# Reshaping a minibinder, swap by swap

The target is a 4-oxalocrotonate tautomerase domain-containing protein from Bdellovibrionota.

Target sequence: MPILHVRGLPQKYPGRIQTALTETCVAIAALYGCKPEHVWATWEDLKPGHYVEGHNSASTQPQETHPPIAQLICFEGRTSEEIEKLLQAAAKALSSGLGIPGNIFITFTEAKSGQVVAGDGILRKK

Starting binder: SANLLTDEEFRAKRDRLYELLEQRGGANAAEYVLTIVEARGRFNELQELLAENPGALPEVERQIRRVAARLDQLERAIAAQ

Backbone model:
Amino acid sequence: MPILHVRGLPQKYPGRIQTALTETCVAIAALYGCKPEHVWATWEDLKPGHYVEGHNSASTQPQETHPPIAQLICFEGRTSEEIEKLLQAAAKALSSGLGIPGNIFITFTEAKSGQVVAGDGILRKK
Amino acid sequence: SANLLTDEEFRAKRDRLYELLEQRGGANAAEYVLTIVEARGRFNELQELLAENPGALPEVERQIRRVAARLDQLERAIAAQ
């Protein structure tokens, strides 16, 4: 059930976003142990100027600053090692696919048993 | 050139590798996934270099062939485990 939500400034090559997301879903699925169709990823464009690094705003995606900010949500119960590998693979696939290798910020969030209703409308429990 | 790995061909090799990983599993699966992801990044970088530097074409072409060979080696390694 991994869900990847990404927010970023307008990209120099907006057409790369879909491919970067699908490549990332496939990599996550391989490590998570599910079909790619069970990994969901979304992108939200931030308006120019609506992303600051301290005192510095930007209108379009810089090469080495203002990393797109992503959250990877998975069911609880994975080991720290598994989480590290998921984050590393997602970060590399996403940032490379966007053409800004290494320039990505991803956090991990666990969804607890009984706190997820999946796309089929079924409440997921351990 | 006519023998250079295209994006479509990279995707086909990638999908084959992930299919094999799903079938074989194993303790090395995460390492293989990271290797595939690294190869994609290198391939994308080489494609950009081709677009920006036509005069560097023979060296860039050689490096693209190395990416293709690396993917084929990886396929054999996964299949053999």

All structures and outcomes here are computed rather than measured, so real binding may differ.

## 1. Y18F

Tyr18, on the binder's first helix, rests against the target's Val26, Ala27 and Ala30. Y18F removes its hydroxyl. The predicted verdict is a roughly equivalent binder, so the starting design remains the baseline.

Phe18 keeps target Val26 and Ala27 but loses Ala30. Elsewhere, binder Asn44 meets target Arg16, and binder Glu52 forms a salt bridge with target Lys12. The ring alone seems adequate in this setting.

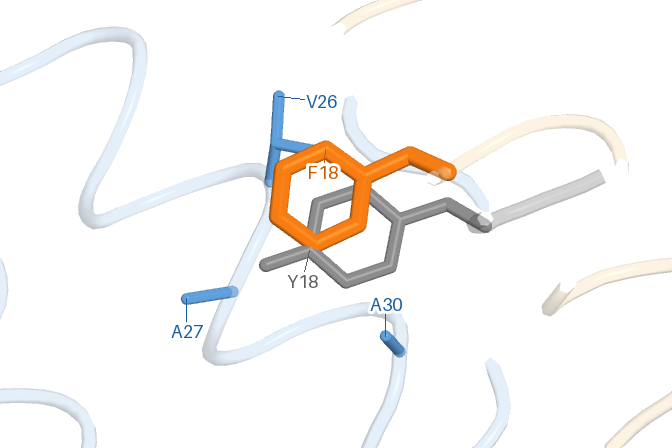
Y18F, with the old side chain in gray, the new one in orange, and target Val26, Ala27 and Ala30 in blue. Only one of the repeated predictions is pictured each time, with dashes for its possible hydrogen bonds; the discussion ignores those that don't recur across predictions.

## 2. Y18I/E38Y/R40N

This mutant replaces the same ring along with binder Glu38 and Arg40, which form salt bridges with target Lys92 and Glu23, respectively. Predicted binding is severely impaired, and the baseline stays.

No reliable bound arrangement emerges. Losing the charge pairs is a plausible cause, but the swaps cannot be judged separately.

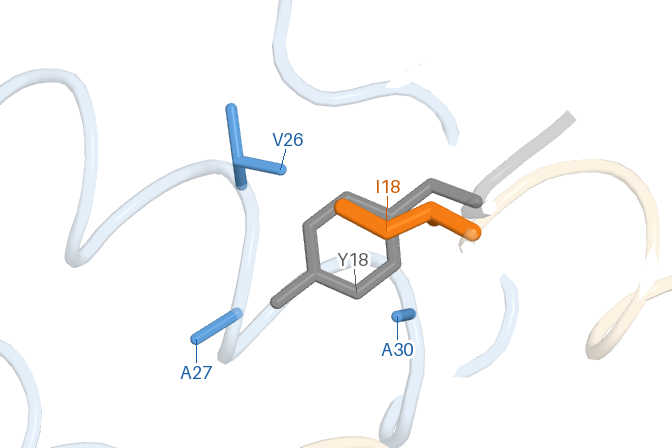
Y18I beside target Val26, Ala27 and Ala30.

## 3. A30S/V37L/N44Q

Along the binder's second helix, Ala30 touches target Lys85, Val37 sits against target Lys92 and Ala93, and Asn44 grazes target Ser96 and Gly97. Bearing A30S/V37L/N44Q, the binder is expected to bind less strongly, so these swaps are dropped.

Its placement becomes uncertain. Each side chain grows, which may cause crowding, though no single swap can be blamed.

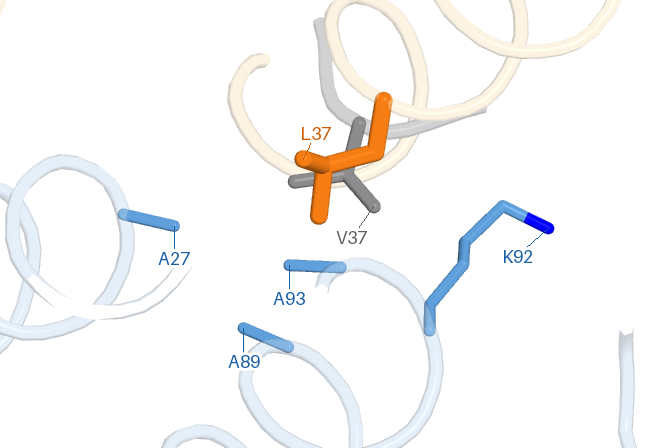
V37L among target Ala27, Ala89, Lys92 and Ala93.

## 4. V33M

Binder Val33, on the second helix, nestles against target Ala27 and Leu31. Against the baseline, V33M is computed to be far worse and is set aside.

The model cannot settle on a complex. Methionine is also hydrophobic, but it may be too long for a spot that suits compact, branched valine.

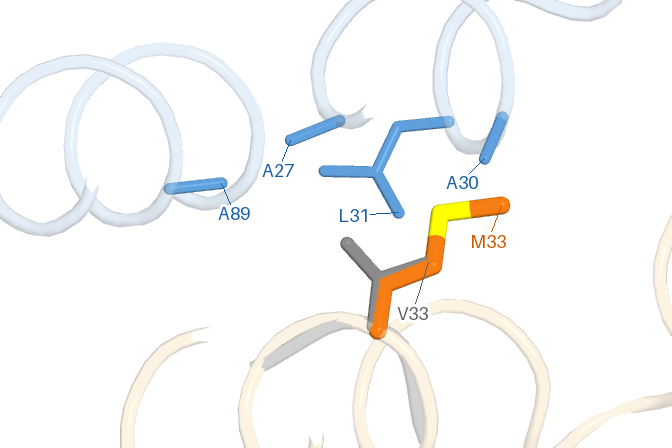
V33M laid onto the earlier design's pose, with target Ala27, Ala30, Leu31 and Ala89.

## 5. N44E

Binder Asn44 only brushes target Ser96 and Gly97. Carrying N44E, the binder has weaker predicted binding than the baseline, so asparagine stays.

There is no trustworthy geometry to inspect. A longer, charged side chain may sit poorly beside the end of this target helix, where exposed backbone carbonyls would favor hydrogen bond donors.

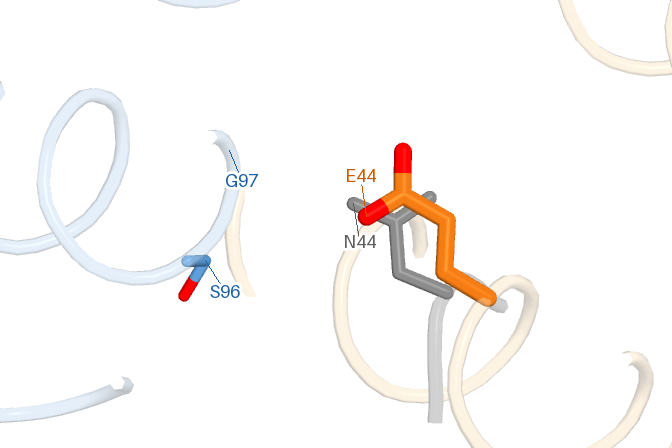
N44E next to target Ser96 and Gly97.

## 6. V33A

This swap trims the binder valine that touches target Ala27 and Leu31. V33A leaves the modelled hold on the target far looser, and the baseline is unchanged.

The binder finds no convincing position. Alanine probably leaves a gap, and together with methionine it suggests a narrow size preference.

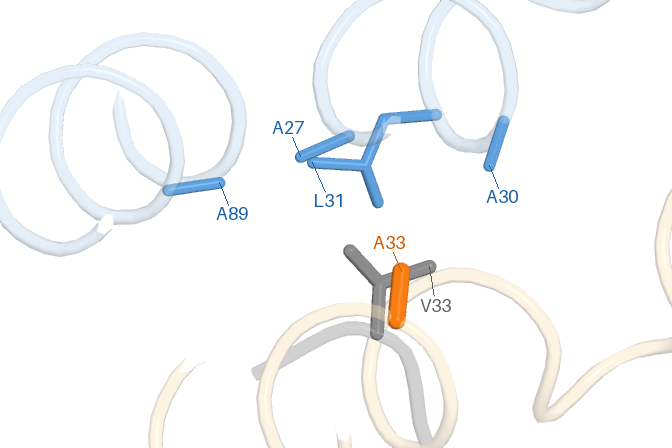
V33A with target Ala27, Ala30, Leu31 and Ala89.

## 7. R40D

Binder Arg40, on the second helix, lies against target Glu23 and pairs with its charge. R40D turns that positive side chain negative. The predicted verdict is a greatly impaired binder, so arginine stays.

The complex is no longer well defined. Aspartate cannot make the salt bridge and would likely repel the target's glutamate.

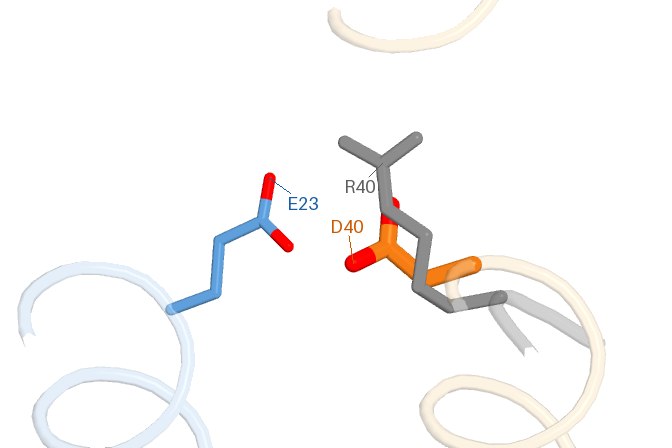
R40D and target Glu23.

## 8. A79E

Ala79, on the binder's third helix, has no lasting contact with the target. Predicted binding under A79E is essentially preserved, and the swap is not adopted.

Glu79 also stays clear of the target, which probably explains the tolerance. Binder Glu48 gains packing against target Arg16 without evident benefit.

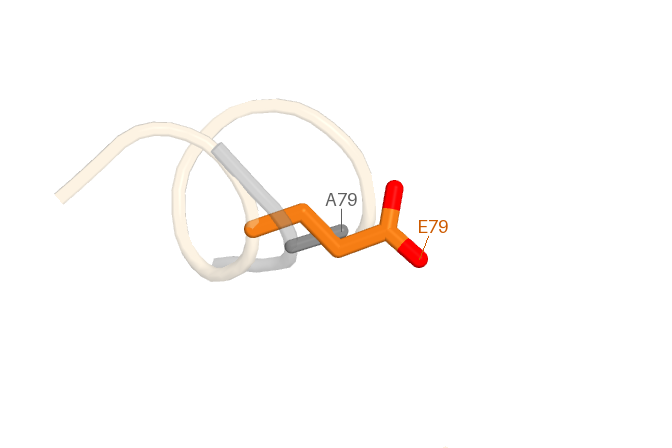
A79E, with no target residue near enough to draw.

## 9. Y18M/V33W/L34V

Binder Tyr18 covers target Val26, Ala27 and Ala30, binder Val33 meets target Ala27 and Leu31, and binder Leu34 touches target Gln88 and Ala89. With Y18M/V33W/L34V, the binder is expected to bind far less strongly, and the baseline stands.

No dependable docking results. Bulky tryptophan is a suspect, given the earlier swaps at binder position 33, but the other changes may contribute.

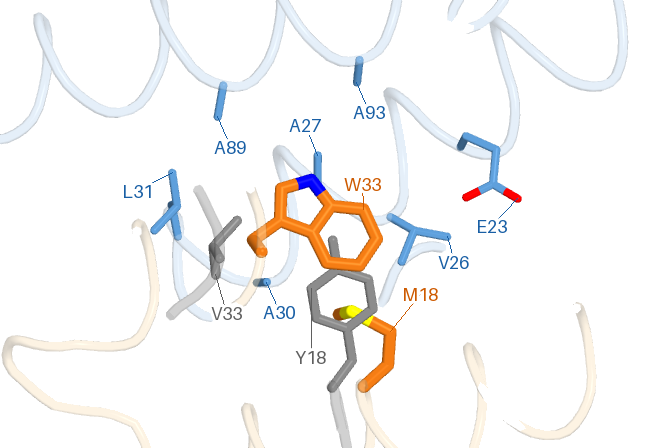
V33W and Y18M with target Glu23, Val26, Ala27, Ala30, Leu31, Ala89 and Ala93.

## 10. A30L

Binder Ala30, early in the second helix, offers just a methyl side chain to target Lys85. Against the baseline, A30L is computed to be far better, and this mutant becomes the new baseline.

Leu30 keeps target Lys85 and also reaches Gln88, while binder Leu34 loses target Ala89. Lysine and glutamine have nonpolar stems beneath their polar tips, and leucine probably buries more of that surface.

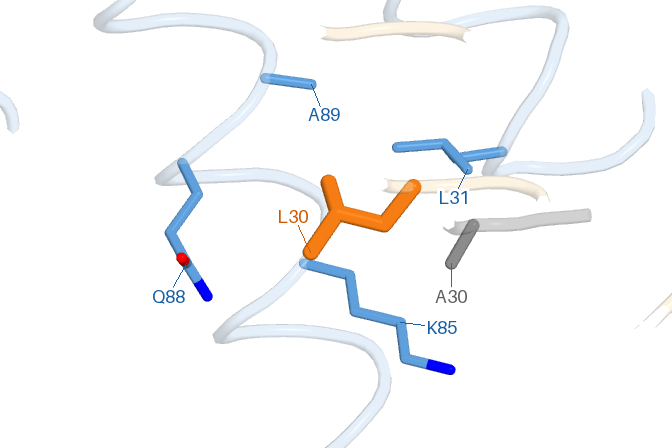
A30L among target Leu31, Lys85, Gln88 and Ala89.

## 11. E22Q

Binder Glu22, on the first helix, has no consistent target partner. E22Q leaves the predicted hold tighter and joins A30L in the baseline.

Gln22 hydrogen bonds to the backbone of target Ala29 and Cys34 and rests against target Ala30 and Gly33. Its amide can donate hydrogen bonds, which a charged glutamate cannot, and that likely explains the gain. Binder Leu30 also reaches target Ala89, while binder Glu48 loses packing with target Tyr13 and Arg16, and binder Glu52 loses its hydrogen bond to that tyrosine.

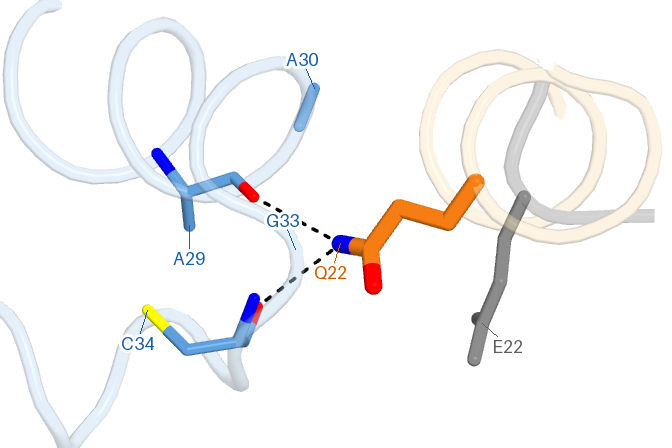
E22Q beside target Ala29, Ala30, Gly33 and Cys34.

## 12. V37N/P58G/I64M

Binder Val37 contacts target Lys92 and Ala93, whereas Pro58 and Ile64, on the binder's third helix, make no regular contact. Carrying V37N/P58G/I64M, the binder improves in predicted binding, and all three swaps enter the baseline.

Asn37 keeps valine's partners, and its backbone hydrogen bonds to target Ser96. Binder Asn44 now leans on target Arg16, bonds to it through its own backbone, and also hydrogen bonds to the backbone of target Gly97. In exchange, binder Arg14 loses target Val26, and binder Gln22 loses target Ala29 and Ala30. The second helix may be seated better, though no one swap can take the credit.

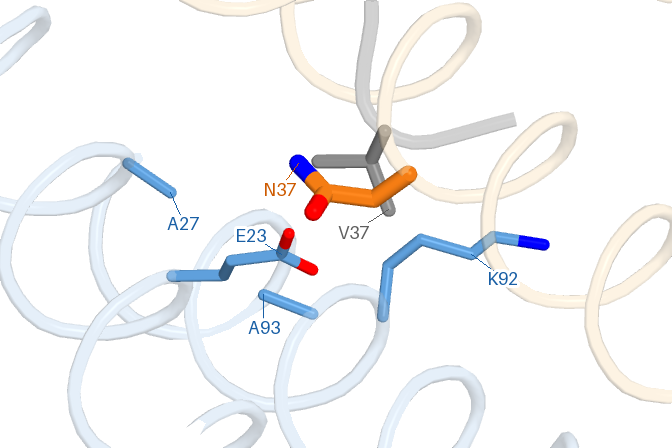
V37N with target Glu23, Ala27, Lys92 and Ala93.

## 13. F10V/L30P/E38G

Binder Phe10 skims target Glu23, binder Leu30 presses on target Lys85 and Gln88, and binder Glu38 now only grazes target Lys92 and Ser96. For F10V/L30P/E38G, the predicted verdict is a badly impaired binder, and the swaps are discarded.

The model cannot place it with confidence. Proline and glycine both tend to destabilize helices, so the second helix may suffer on top of losing leucine's packing.

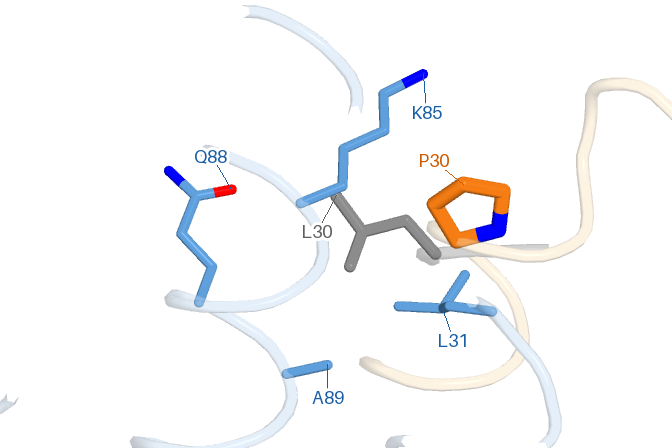
L30P near target Leu31, Lys85, Gln88 and Ala89.

## 14. Y18F

In the current baseline, binder Tyr18 still lies across target Val26, Ala27 and Ala30. Predicted binding under Y18F is impaired this time, so tyrosine stays.

Phe18 keeps the same neighbors. Binder Gln22 gains a hydrogen bond to the backbone of target Cys34, while binder Asn37 loses its bond to target Ser96. The ring's own contacts don't explain the drop, but a swap that is neutral in one design can evidently be costly in another.

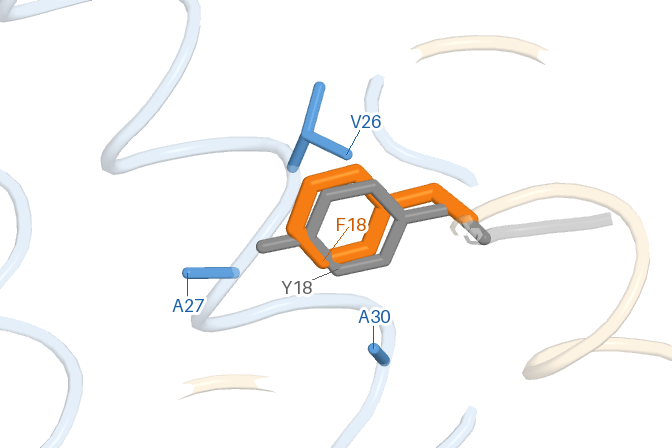
Y18F against target Val26, Ala27 and Ala30.

## 15. R40K

Binder Arg40 forms a salt bridge with target Glu23, and R40K keeps the positive charge. Bearing lysine, the binder is expected to bind far less strongly, and the baseline holds.

Lys40 retains both the packing and the bridge, and binder Gln22 gains contacts with target Ala29, Ala30 and Cys34. However, binder Asn37, Asn44 and Glu52 lose their polar links to target Ser96, Gly97 and Lys12, respectively. Arginine's longer reach and broad, flat tip may position the helix for those interactions.

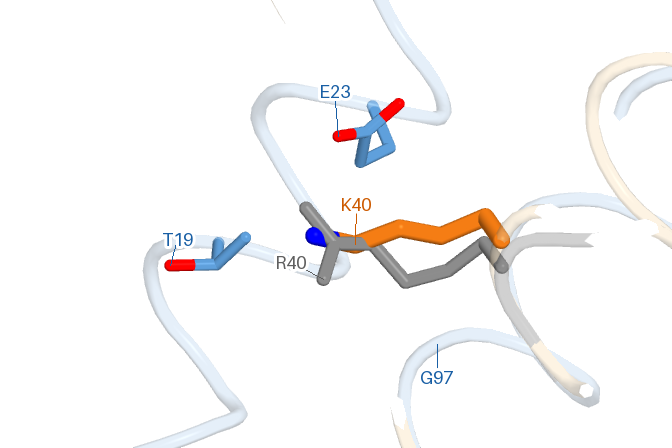
R40K with target Thr19, Glu23 and Gly97.

## 16. N44H

Binder Asn44 is hydrogen bonded to target Arg16 and Gly97. Against the baseline, N44H is computed to be far worse and is not kept.

No clear binding mode remains. The bulkier ring probably cannot reproduce asparagine's close fit against the target backbone.

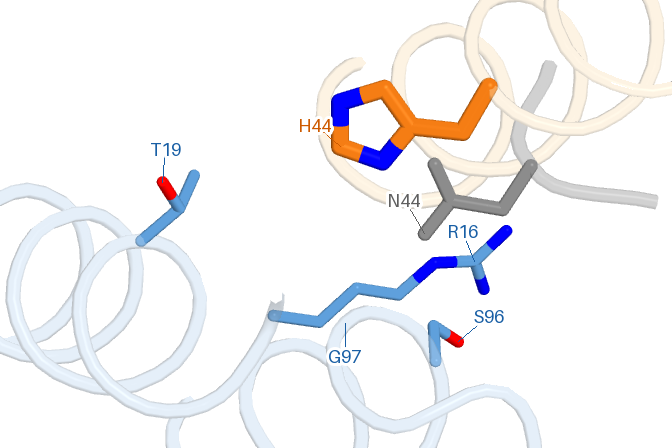
N44H among target Arg16, Thr19, Ser96 and Gly97.

## The resulting design

The best design carries E22Q/A30L/V37N/P58G/I64M. Its predicted binding is far better than the starting binder's, and its interface is modelled with confidence.

Final binder: SANLLTDEEFRAKRDRLYELLQQRGGANALEYVLTINEARGRFNELQELLAENPGALGEVERQMRRVAARLDQLERAIAAQ

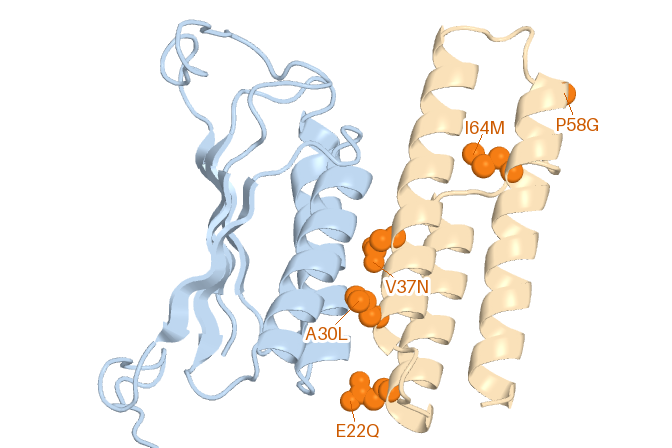
The whole final complex, with the target in pale blue, the binder in pale orange, and side chains that differ from the start as orange spheres.

## What this target wants

The predictions favor an interface carried by the binder's second helix, with help from the first. At its hydrophobic end, they favor leucine at binder position 30 against target Lys85 and Gln88, valine at 33 against target Ala27 and Leu31, and an aromatic ring at 18, preferably tyrosine, over target Val26, Ala27 and Ala30. Binder Leu34 adds packing against target Lys92.

The rest is largely polar. Binder Arg14 and Arg40 pair with target Glu23, while binder Glu48 and Glu52 pair with target Arg16 and Lys12. Neutral amides suit binder positions 22 (glutamine) and 44 (asparagine), although the contacts that Gln22 first makes do not all persist. Asparagine also fits at 37, but its benefit is never isolated.

On the binder, the predictions argue against growing or shrinking Val33, enlarging Asn44, or replacing Arg40, even with lysine. More tentatively, they also disfavor proline and glycine within the second helix.